# Tuning an antibody against a barstar domain protein

The target was a barstar (barnase inhibitor) domain-containing protein from Actinomycetes.

Target sequence: MSAGKEAADKAFARGAYPHLLDGARTVDKDSTLDAIAEALSFPDYFGKNLDALYDCLTDLSWLPPGEHVLIWAGSSGLRERDPKAYLAVRSVLSDAQRALGPSGDRTDSRRLTVVLPD

Starting antibody Fv, with each chain numbered sequentially: VH: EVQLVQSGAEVKKPGESLKISCKGSGYTFTIHYIGWVRQMPGKGLEWMGDIRPRPSRTTYSEKFKVQVTISADKSISTAYLQWSSLKASDTAMYYCARADYDDDGRQGDGFAYWGQGTLVTVSS VL: DIVMTQTPLSLSVTPGQPASISCRSSQSLVENLGIILLHWYLQKPGQSPQLLIYKGSNRASGVPDRFSGSGSGTDFTLKISRVEAEDVGVYYCSQNYTLYRTFGQGTKVEIK

Predicted structure:
């Protein structure tokens, strides 16, 4: 039983949509951007840079309304291999998560929750 | 070079409306948050709210959310702070500020760039 | 709202001596990814505020290395290793752990 699966089960149990980001694939900035885009089904127009990442993470209109949980299992691998990329990506994830936090009475909103189970 | 240039000082009477501006230059206006900060005479800093022009997303401090309107005009890279009916207690310096955008493309959460301030005086 | 409490509210320092300003938050400012959502500003007399430290300990562009930020959880510290005349002004901590930013009351630093 992986920590990533456990986190996904918890998200599903509360009615959220879990999305697995496999740390074995996140080895540099480019591969991490690709893996995130795949995990959250980013549109083909994704520009594959950190600004484009933020724009997509704060949009999510191609996904169902509700809470989307990005579960980055094994993120420490990137931290060890490319700490600058790790800090940059983590910062964008944090910024987007807060930007999509609860606000007002929006009924068709998307929310982003990022989980590092390891 | 990133610059935030605010409209000039205002002298108003209670009950009048007012719209002050903050024009951004030297960066992509639409993807950065612009915040508004009040400083009453001799007092500290108070965050009033902010706006990200695209997608349009505005957040207000609970203290100010029924007192002011924050808006932006993307076509002229300008953010606004607006009152429908000024009170004497609105006398203050008003700053606009933008979060830093570092070399890694991350959106910084600290206000790295500040306007020169707009003094609003409401009396008589 | 998250309450930010600064101590001391006023500080008189002999030039060349260290200074330390404390900031306490009413709840943790460390988000679930480990990022510290606490920033420090200086407002020199007659000027707009300027960013000194962002996200706990990172110096903003152009800020001298005599300024350092530290702390986690609810307790944060700004240190000036050697206070200079140009460091006079009011120092503020600020949080954006929630979307609703708040500032501390400010700490006025003067030269003795």
């Amino acid at each position: 039983m992986s920590a990533g699966k456990e986190a996904a089960d918890k998200a599903f149990a509360r009615g959220a949509y879990p999305h697995l980001l496999d740390g074995a694939r996140t080895v540099d900035k480019d591969s991490t951007l690709d893996a995130i885009a795949e995990a959250l089904s980013f549109p083909d127009y994704f520009g594959k840079n950190l600004d484009a990442l933020y724009d997509c993470l704060t949009d999510l209109s191609w996904l169902p309304p509700g809470e989307h949980v990005l579960i980055w299992a094994g993120s420490s691998g990137l931290r060890e291999r490319d700490p600058k990329a790790y800090l940059a990506v983590r910062s964008v994830l944090s910024d987007a998560q807060r930007a999509l936090g609860p606000s007002g009475d929006r009924t068709d909103s998307r929310r982003l929750t990022v989980v590092l189970p390891d | 070079e990133v610059q935030l240039v605010q409209s000039g000082a205002e002298v108003k009477k209670p009950g009048e409306s007012l719209k002050i501006s903050c024009k951004g230059s030297g960066y992509t206006f639409t993807i950065h948050y612009i915040g508004w900060v009040r400083q009453m005479p001799g007092k500290g800093l108070e965050w009033m709210g902010d706006i990200r022009p695209r997608p349009s997303r505005t957040t207000y401090s609970e203290k100010f959310k029924v007192q002011v309107t924050i808006s932006a005009d993307k076509s002229i890279s300008t953010a606004y702070l607006q009152w429908s009916s000024l009170k004497a207690s609105d006398t203050a310096m008003y700053y606009c500020a933008r979060a830093d955008y570092d070399d890694d493309g991350r959106q910084g959460d600290g206000f790295a760039y500040w306007g020169q301030g707009t003094l609003v005086t409401v009396s008589s | 709202d998250i309450v930010m409490t600064q101590t001391p509210l006023s500080l008189s320092v002999t030039p060349g001596q260290p200074a330390s300003i404390s900031c306490r938050s009413s709840q943790s400012l460390v988000e679930n990814l480990g990022i510290i959502l606490l920033h420090w500003y200086l407002q020199k007399p007659g000027q707009s505020p300027q960013l000194l430290i962002y996200k706990g300990s990172n110096r903003a562009s152009g800020v001298p290395d005599r300024f350092s930020g530290s702390g986690s959880g609810t307790d944060f510290t700004l240190k000036i290793s050697r206070v200079e005349a140009e460091d006079v002004g009011v120092y503020y901590c600020s949080q954006n752990y929630t979307l609703y930013r708040t500032f501390g009351q400010g700490t006025k630093v003067e030269i003795k």

All structures and binding effects described here were computed rather than measured.

## 1. Heavy-chain D109R

With D109R in CDR-H3, the antibody's engagement with the target was predicted to weaken. Asp109 had formed a salt bridge with target Arg98 while sitting near the like-charged target Asp95. The mutant could not be placed reliably, but arginine plausibly turned the attraction to Arg98 into repulsion. The starting antibody remained the working design.

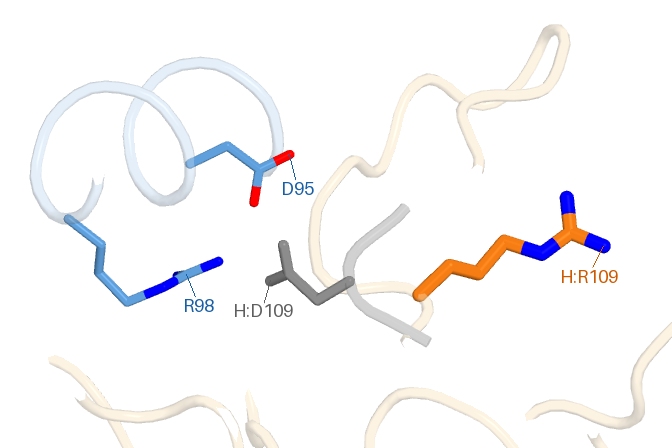
Heavy-chain D109R is overlaid on the earlier pose, with the old side chain gray, the new one orange, and target Asp95 and Arg98 blue. In every panel, a dashed line is a polar contact in that particular model; the discussion ignores those that don't recur across predictions.

## 2. Light-chain E31R

In a word, the prediction for E31R was "worse". Glu31, in CDR-L1, had only grazed target Ser94 and Gln97. No dependable structure emerged for the arginine mutant, so the contacts left the decline unexplained. The change was dropped.

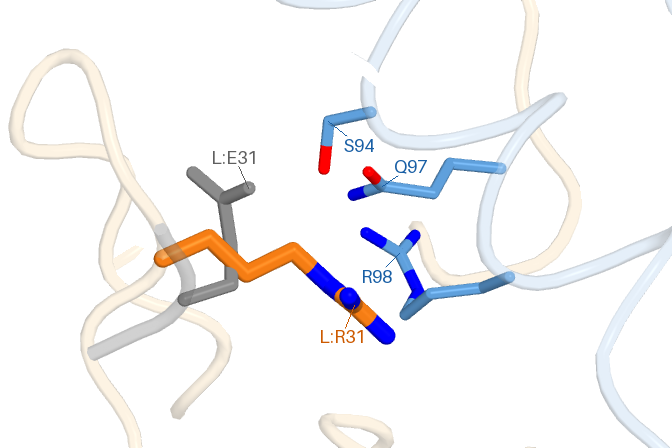
Light-chain E31R is laid onto the earlier pose beside target Ser94, Gln97 and Arg98.

## 3. Light-chain E31D

The E31D mutant's predicted affinity rose far above that of the working design. Where glutamate had merely brushed the target, aspartate formed a hydrogen bond to its Ser94, and light-chain Ile35 gained packing against the same serine. Aspartate carries the same charge on a side chain one carbon shorter, which probably put it at a better distance for bonding. E31D was carried forward.

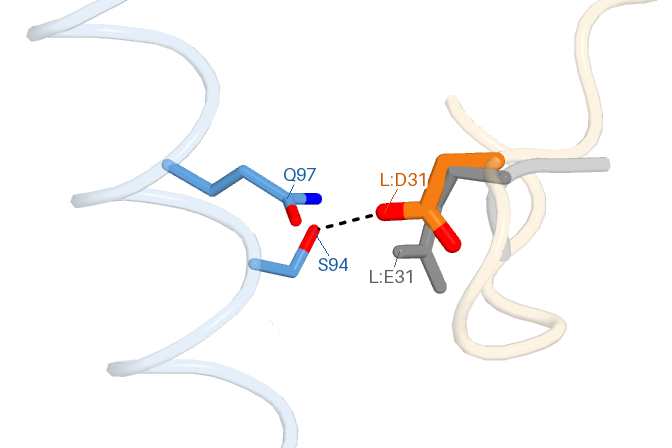
Light-chain E31D is shown with target Ser94 and Gln97.

## 4. Light-chain N32K

The computed call for N32K was that binding went sharply down. Asn32 in CDR-L1 had hydrogen-bonded to target Gln97 and the backbone of target Val114. The mutant gave no trustworthy pose, but a long, charged lysine probably could not reproduce the bonds of a compact amide. Asn32 stayed.

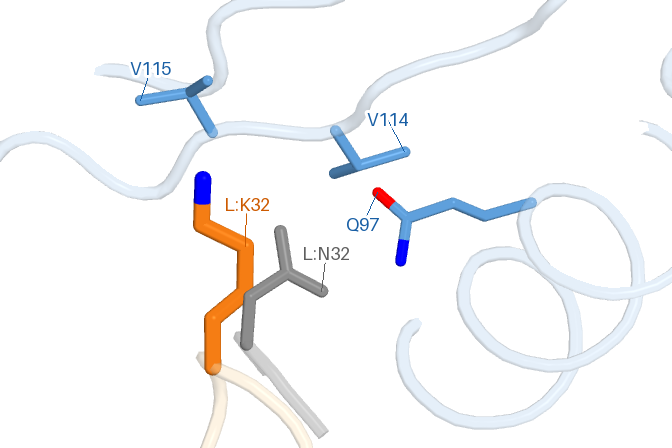
Light-chain N32K is superimposed on the earlier pose near target Gln97, Val114 and Val115.

## 5. Heavy-chain D103Q

Compared with the working design, D103Q was predicted to preserve affinity. Asp103 in CDR-H3 had made a salt bridge and, through its own backbone, a hydrogen bond with target Lys29. Glutamine only skimmed target Asn49.

Elsewhere, heavy-chain Tyr33 gained a hydrogen bond and packing with target Ala99, and light-chain Asp31 gained a salt bridge with target Arg98. Heavy-chain Ile31, Arg52 and Arg57 lost contacts with target Asp51, Tyr54 and Thr58, respectively. Gains and losses may have cancelled, and the change was not kept.

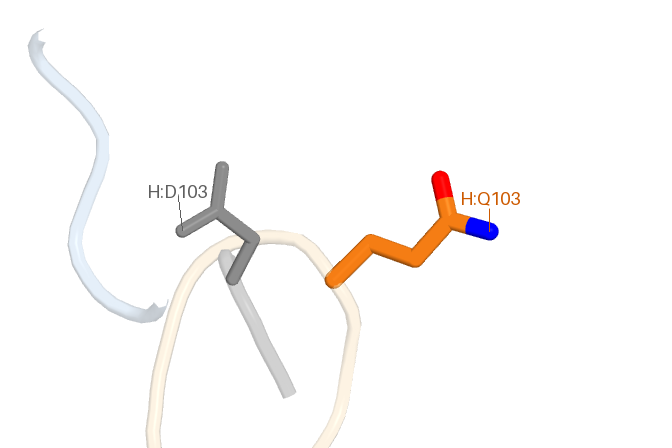
Heavy-chain D103Q is shown with the old binder laid onto the new pose and no target residue close enough to draw.

## 6. Light-chain D31Y

Once the antibody took on D31Y, its modelled engagement was severely impaired. The change removed the aspartate that bonded to target Ser94, and the resulting pose was uncertain. Together with the glutamate and arginine results, this suggested that the site suited a short, acidic side chain. Asp31 was retained.

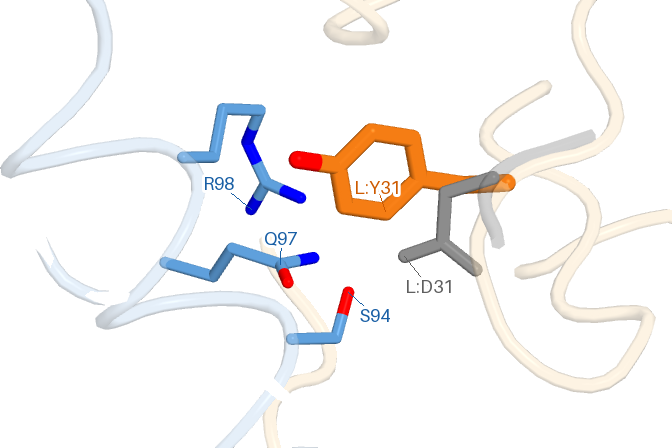
Light-chain D31Y is overlaid on the earlier pose with target Ser94, Gln97 and Arg98.

## 7. Light-chain N32D

Summed up briefly, the prediction for N32D was "much worse". Asparagine's hydrogen bonds to target Gln97 and Val114 gave way to a faint touch on Gln97. Aspartate has nearly the same shape, but its side chain cannot donate a hydrogen bond, which may be what this site required.

Around target Asp51, heavy-chain His32 gained packing and heavy-chain Tyr101 a backbone hydrogen bond, while heavy-chain Asp100 brought a like charge close. The change was rejected.

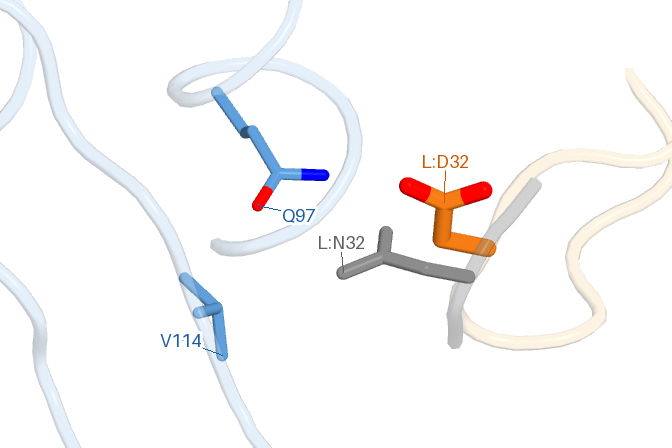
Light-chain N32D is shown with target Gln97 and Val114.

## 8. Light-chain N32W

The N32W mutant's computed affinity sank far below the working design's. Its position on the target was unresolved, though a bulky indole seemed unlikely to replace asparagine's bonds to target Gln97 and Val114. Positive, negative and aromatic replacements had all fared badly, pointing to a need for the small, neutral amide. Asn32 stayed in place.

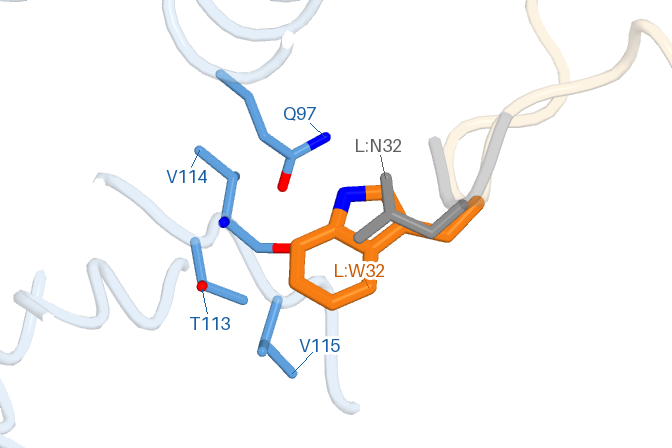
Light-chain N32W is laid onto the earlier pose near target Gln97, Thr113, Val114 and Val115.

## 9. Light-chain L99V

For L99V, the call was that predicted binding stayed flat. Leu99 in CDR-L3 had rested against target Arg98, and the smaller valine did likewise. Either nonpolar side chain apparently served that contact, and the working design kept leucine.

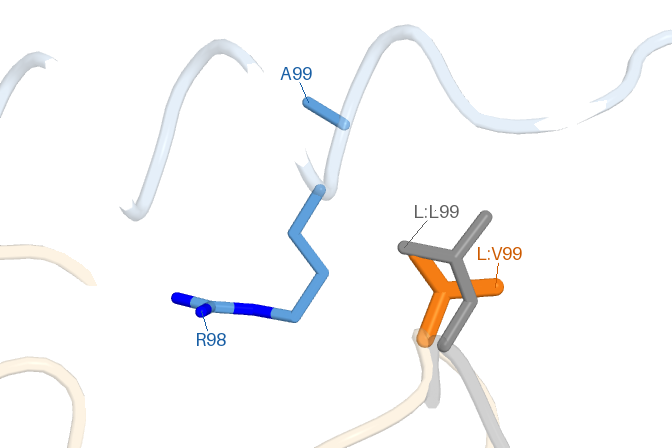
Light-chain L99V is shown with target Arg98 and Ala99.

## 10. Heavy-chain Y33F

Relative to the working design, Y33F was predicted to leave affinity about the same. Tyr33 in CDR-H1 had packed against target Tyr54, whereas phenylalanine leaned on target Ala99. Heavy-chain Arg52 also lost its packing with Tyr54, while the backbone of light-chain Leu33 gained a hydrogen bond to target Arg90. The hydroxyl seemed dispensable here, but the change was not adopted.

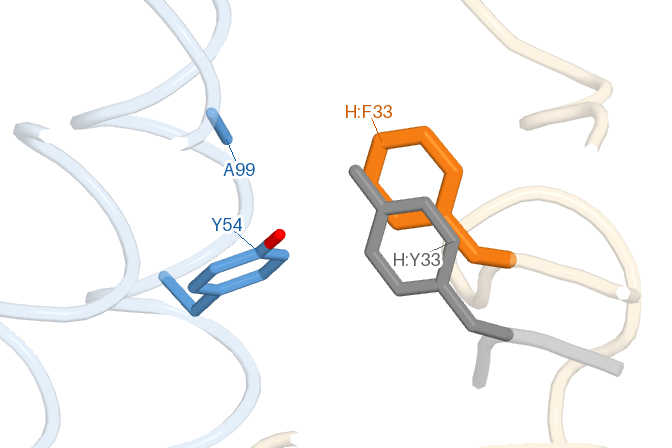
Heavy-chain Y33F is shown with target Tyr54 and Ala99.

## 11. Heavy-chain D109I

With D109I, engagement with the target was expected to suffer. Isoleucine removed the like-charge pairing with target Asp95, but it gave up the salt bridge to target Arg98 and found no lasting contact of its own. Light-chain Ile35 also lost its packing against target Ser94, and light-chain Lys55 its salt bridge to Asp95. Relieving repulsion was apparently not enough to cover these losses, and the change was discarded.

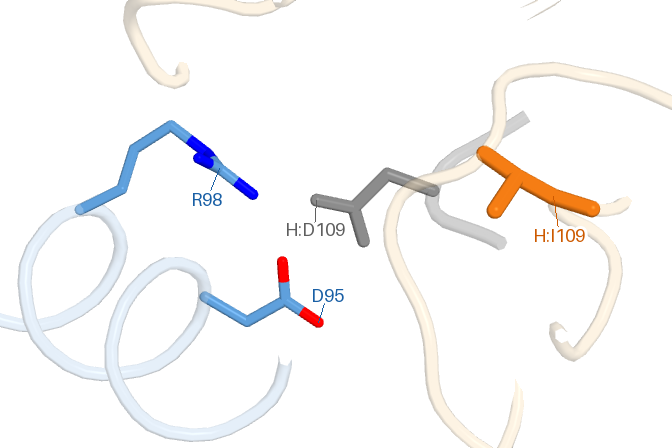
Heavy-chain D109I is shown with target Asp95 and Arg98.

## 12. Heavy-chain D109N

The one-word prediction for D109N was "better". Aspartate had been attracted to target Arg98 but lay close to the negative target Asp95, whereas asparagine hydrogen-bonded to both. A neutral amide can donate and accept hydrogen bonds, which probably suited these oppositely charged neighbors. The gain came even though heavy-chain Asp103 now sat near the like-charged target Asp51. D109N joined E31D in the working design.

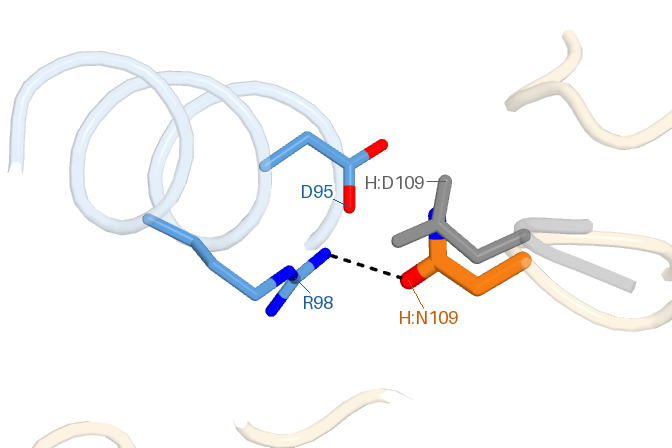
Heavy-chain D109N is shown with target Asp95 and Arg98.

## 13. Light-chain L33W

The L33W mutant's predicted affinity fell far below that of the working design. Leu33 in CDR-L1 had nestled among target Arg90, Leu93, Ser94, Val114 and Leu116. Tryptophan was probably too large for this partly hydrophobic pocket, although there was no reliable pose to confirm it. Leucine was kept.

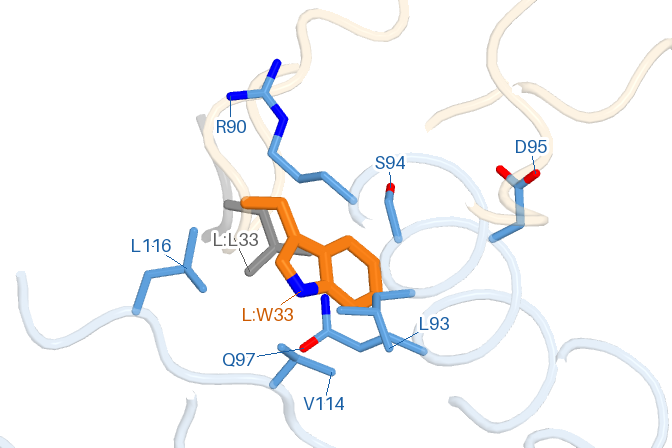
Light-chain L33W is overlaid on the earlier pose among target residues including Arg90, Leu93, Ser94, Val114 and Leu116.

## 14. Light-chain L99V, revisited

This time the computed call for L99V was that binding went up. Both leucine and valine again lay against target Arg98, so the contacts did not explain the gain. The only sequence difference from the earlier attempt was heavy-chain Asn109, also beside Arg98, hinting that these positions influenced each other. L99V was carried forward.

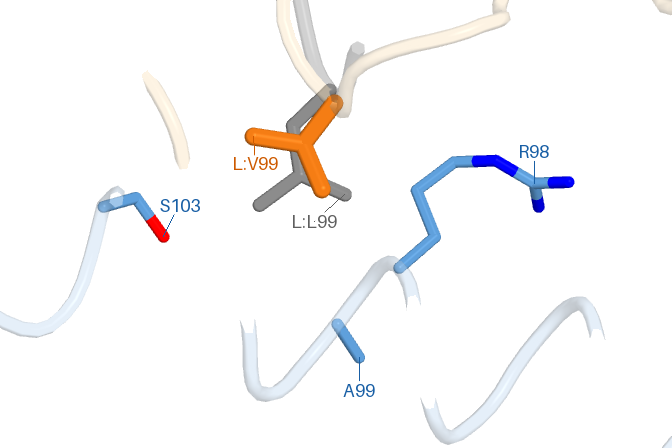
Light-chain L99V is shown with target Arg98, Ala99 and Ser103.

## 15. Heavy-chain N109V

Compared with the working design, N109V was predicted to reduce affinity. Asn109 had held a hydrogen bond to target Asp95, while valine made no persistent contact. As with isoleucine, a nonpolar side chain seemed to offer this charged patch little. Asn109 stayed.

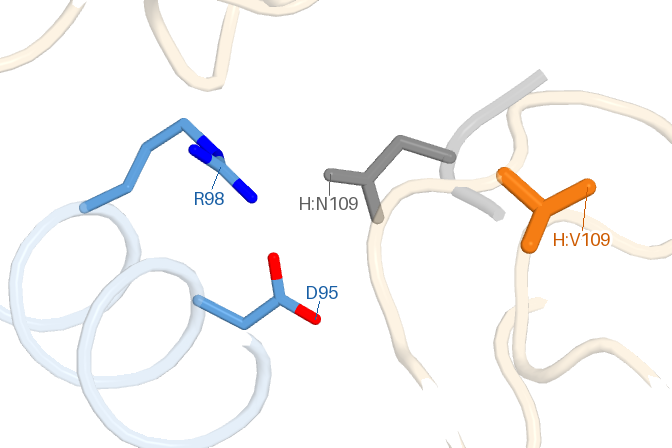
Heavy-chain N109V is shown with target Asp95 and Arg98.

## 16. Light-chain L37D

When the antibody took on L37D, its modelled engagement was greatly impaired. Leu37 in CDR-L1 had packed against target Arg98. Aspartate made a salt bridge with that arginine but also approached the negative target Asp95.

Heavy-chain Asn109 lost its hydrogen bond to Asp95, and light-chain Leu33 its packing against target Arg90. New contacts from heavy-chain Arg52 to target Thr58, and from heavy-chain Tyr101 to target Leu50 and Asp95, did not compensate. Repulsion and lost contacts probably outweighed the salt bridge, and Leu37 was retained.

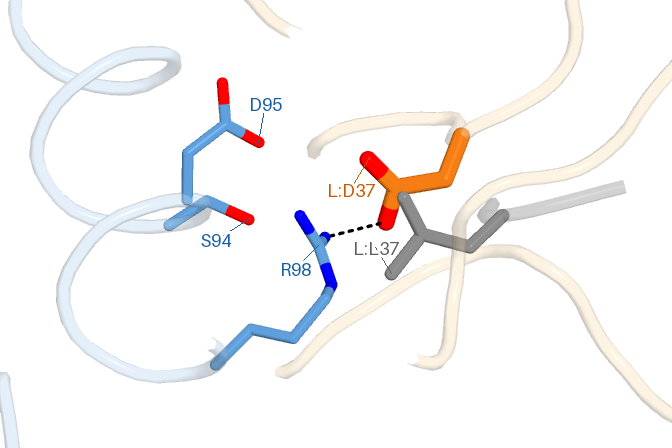
Light-chain L37D is shown with target Ser94, Asp95 and Arg98.

## The final design

The best design of the series combined light-chain E31D/L99V with heavy-chain D109N. It was predicted to bind far better than the starting antibody, and its interface was modelled with confidence.

Final sequence: VH: EVQLVQSGAEVKKPGESLKISCKGSGYTFTIHYIGWVRQMPGKGLEWMGDIRPRPSRTTYSEKFKVQVTISADKSISTAYLQWSSLKASDTAMYYCARADYDDDGRQGNGFAYWGQGTLVTVSS VL: DIVMTQTPLSLSVTPGQPASISCRSSQSLVDNLGIILLHWYLQKPGQSPQLLIYKGSNRASGVPDRFSGSGSGTDFTLKISRVEAEDVGVYYCSQNYTVYRTFGQGTKVEIK

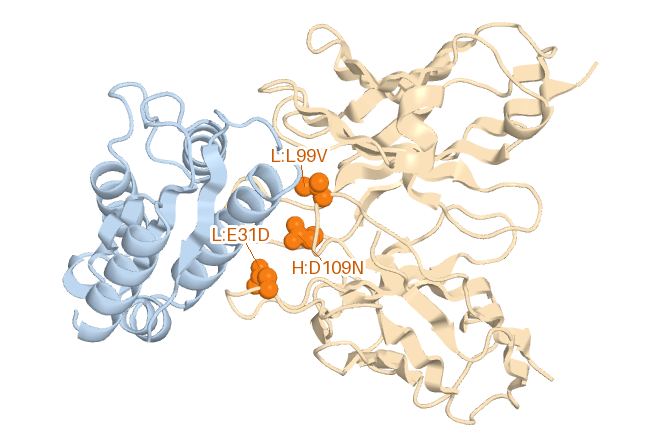
The final complex is shown with the target pale blue, the binder pale orange, and the side chains that differ from the start as orange spheres.

## What this target wants from a binder

The predictions favored a closely fitted CDR-L1 against the target's Arg90 to Arg98 helical stretch and nearby Val114. On the light chain, that meant a short acid at 31 for target Ser94, asparagine at 32 for target Gln97 and the Val114 backbone, and leucine at 33 in the pocket beside target Leu93. Nonpolar side chains at light-chain 37 and 99 suited target Arg98, with valine preferred at 99 only once heavy-chain Asn109 was present.

On the heavy chain, the predictions favored a neutral amide at 109, beside target Asp95 and Arg98. Heavy-chain Ile31, Tyr33, Arg52, Arg54, Arg57 and Tyr101 covered the target patch of Asp51, Tyr54, Asp55 and Thr58. Of those antibody residues only Tyr33 was varied, and it tolerated phenylalanine.

The predictions argued against bulky residues at light-chain 31 to 33, either charge at light-chain 32, an acid at light-chain 37, and arginine or branched nonpolar residues at heavy-chain 109. Where the target placed opposite charges side by side, they favored neutral hydrogen bonding and packing over a salt bridge that brought repulsion with it.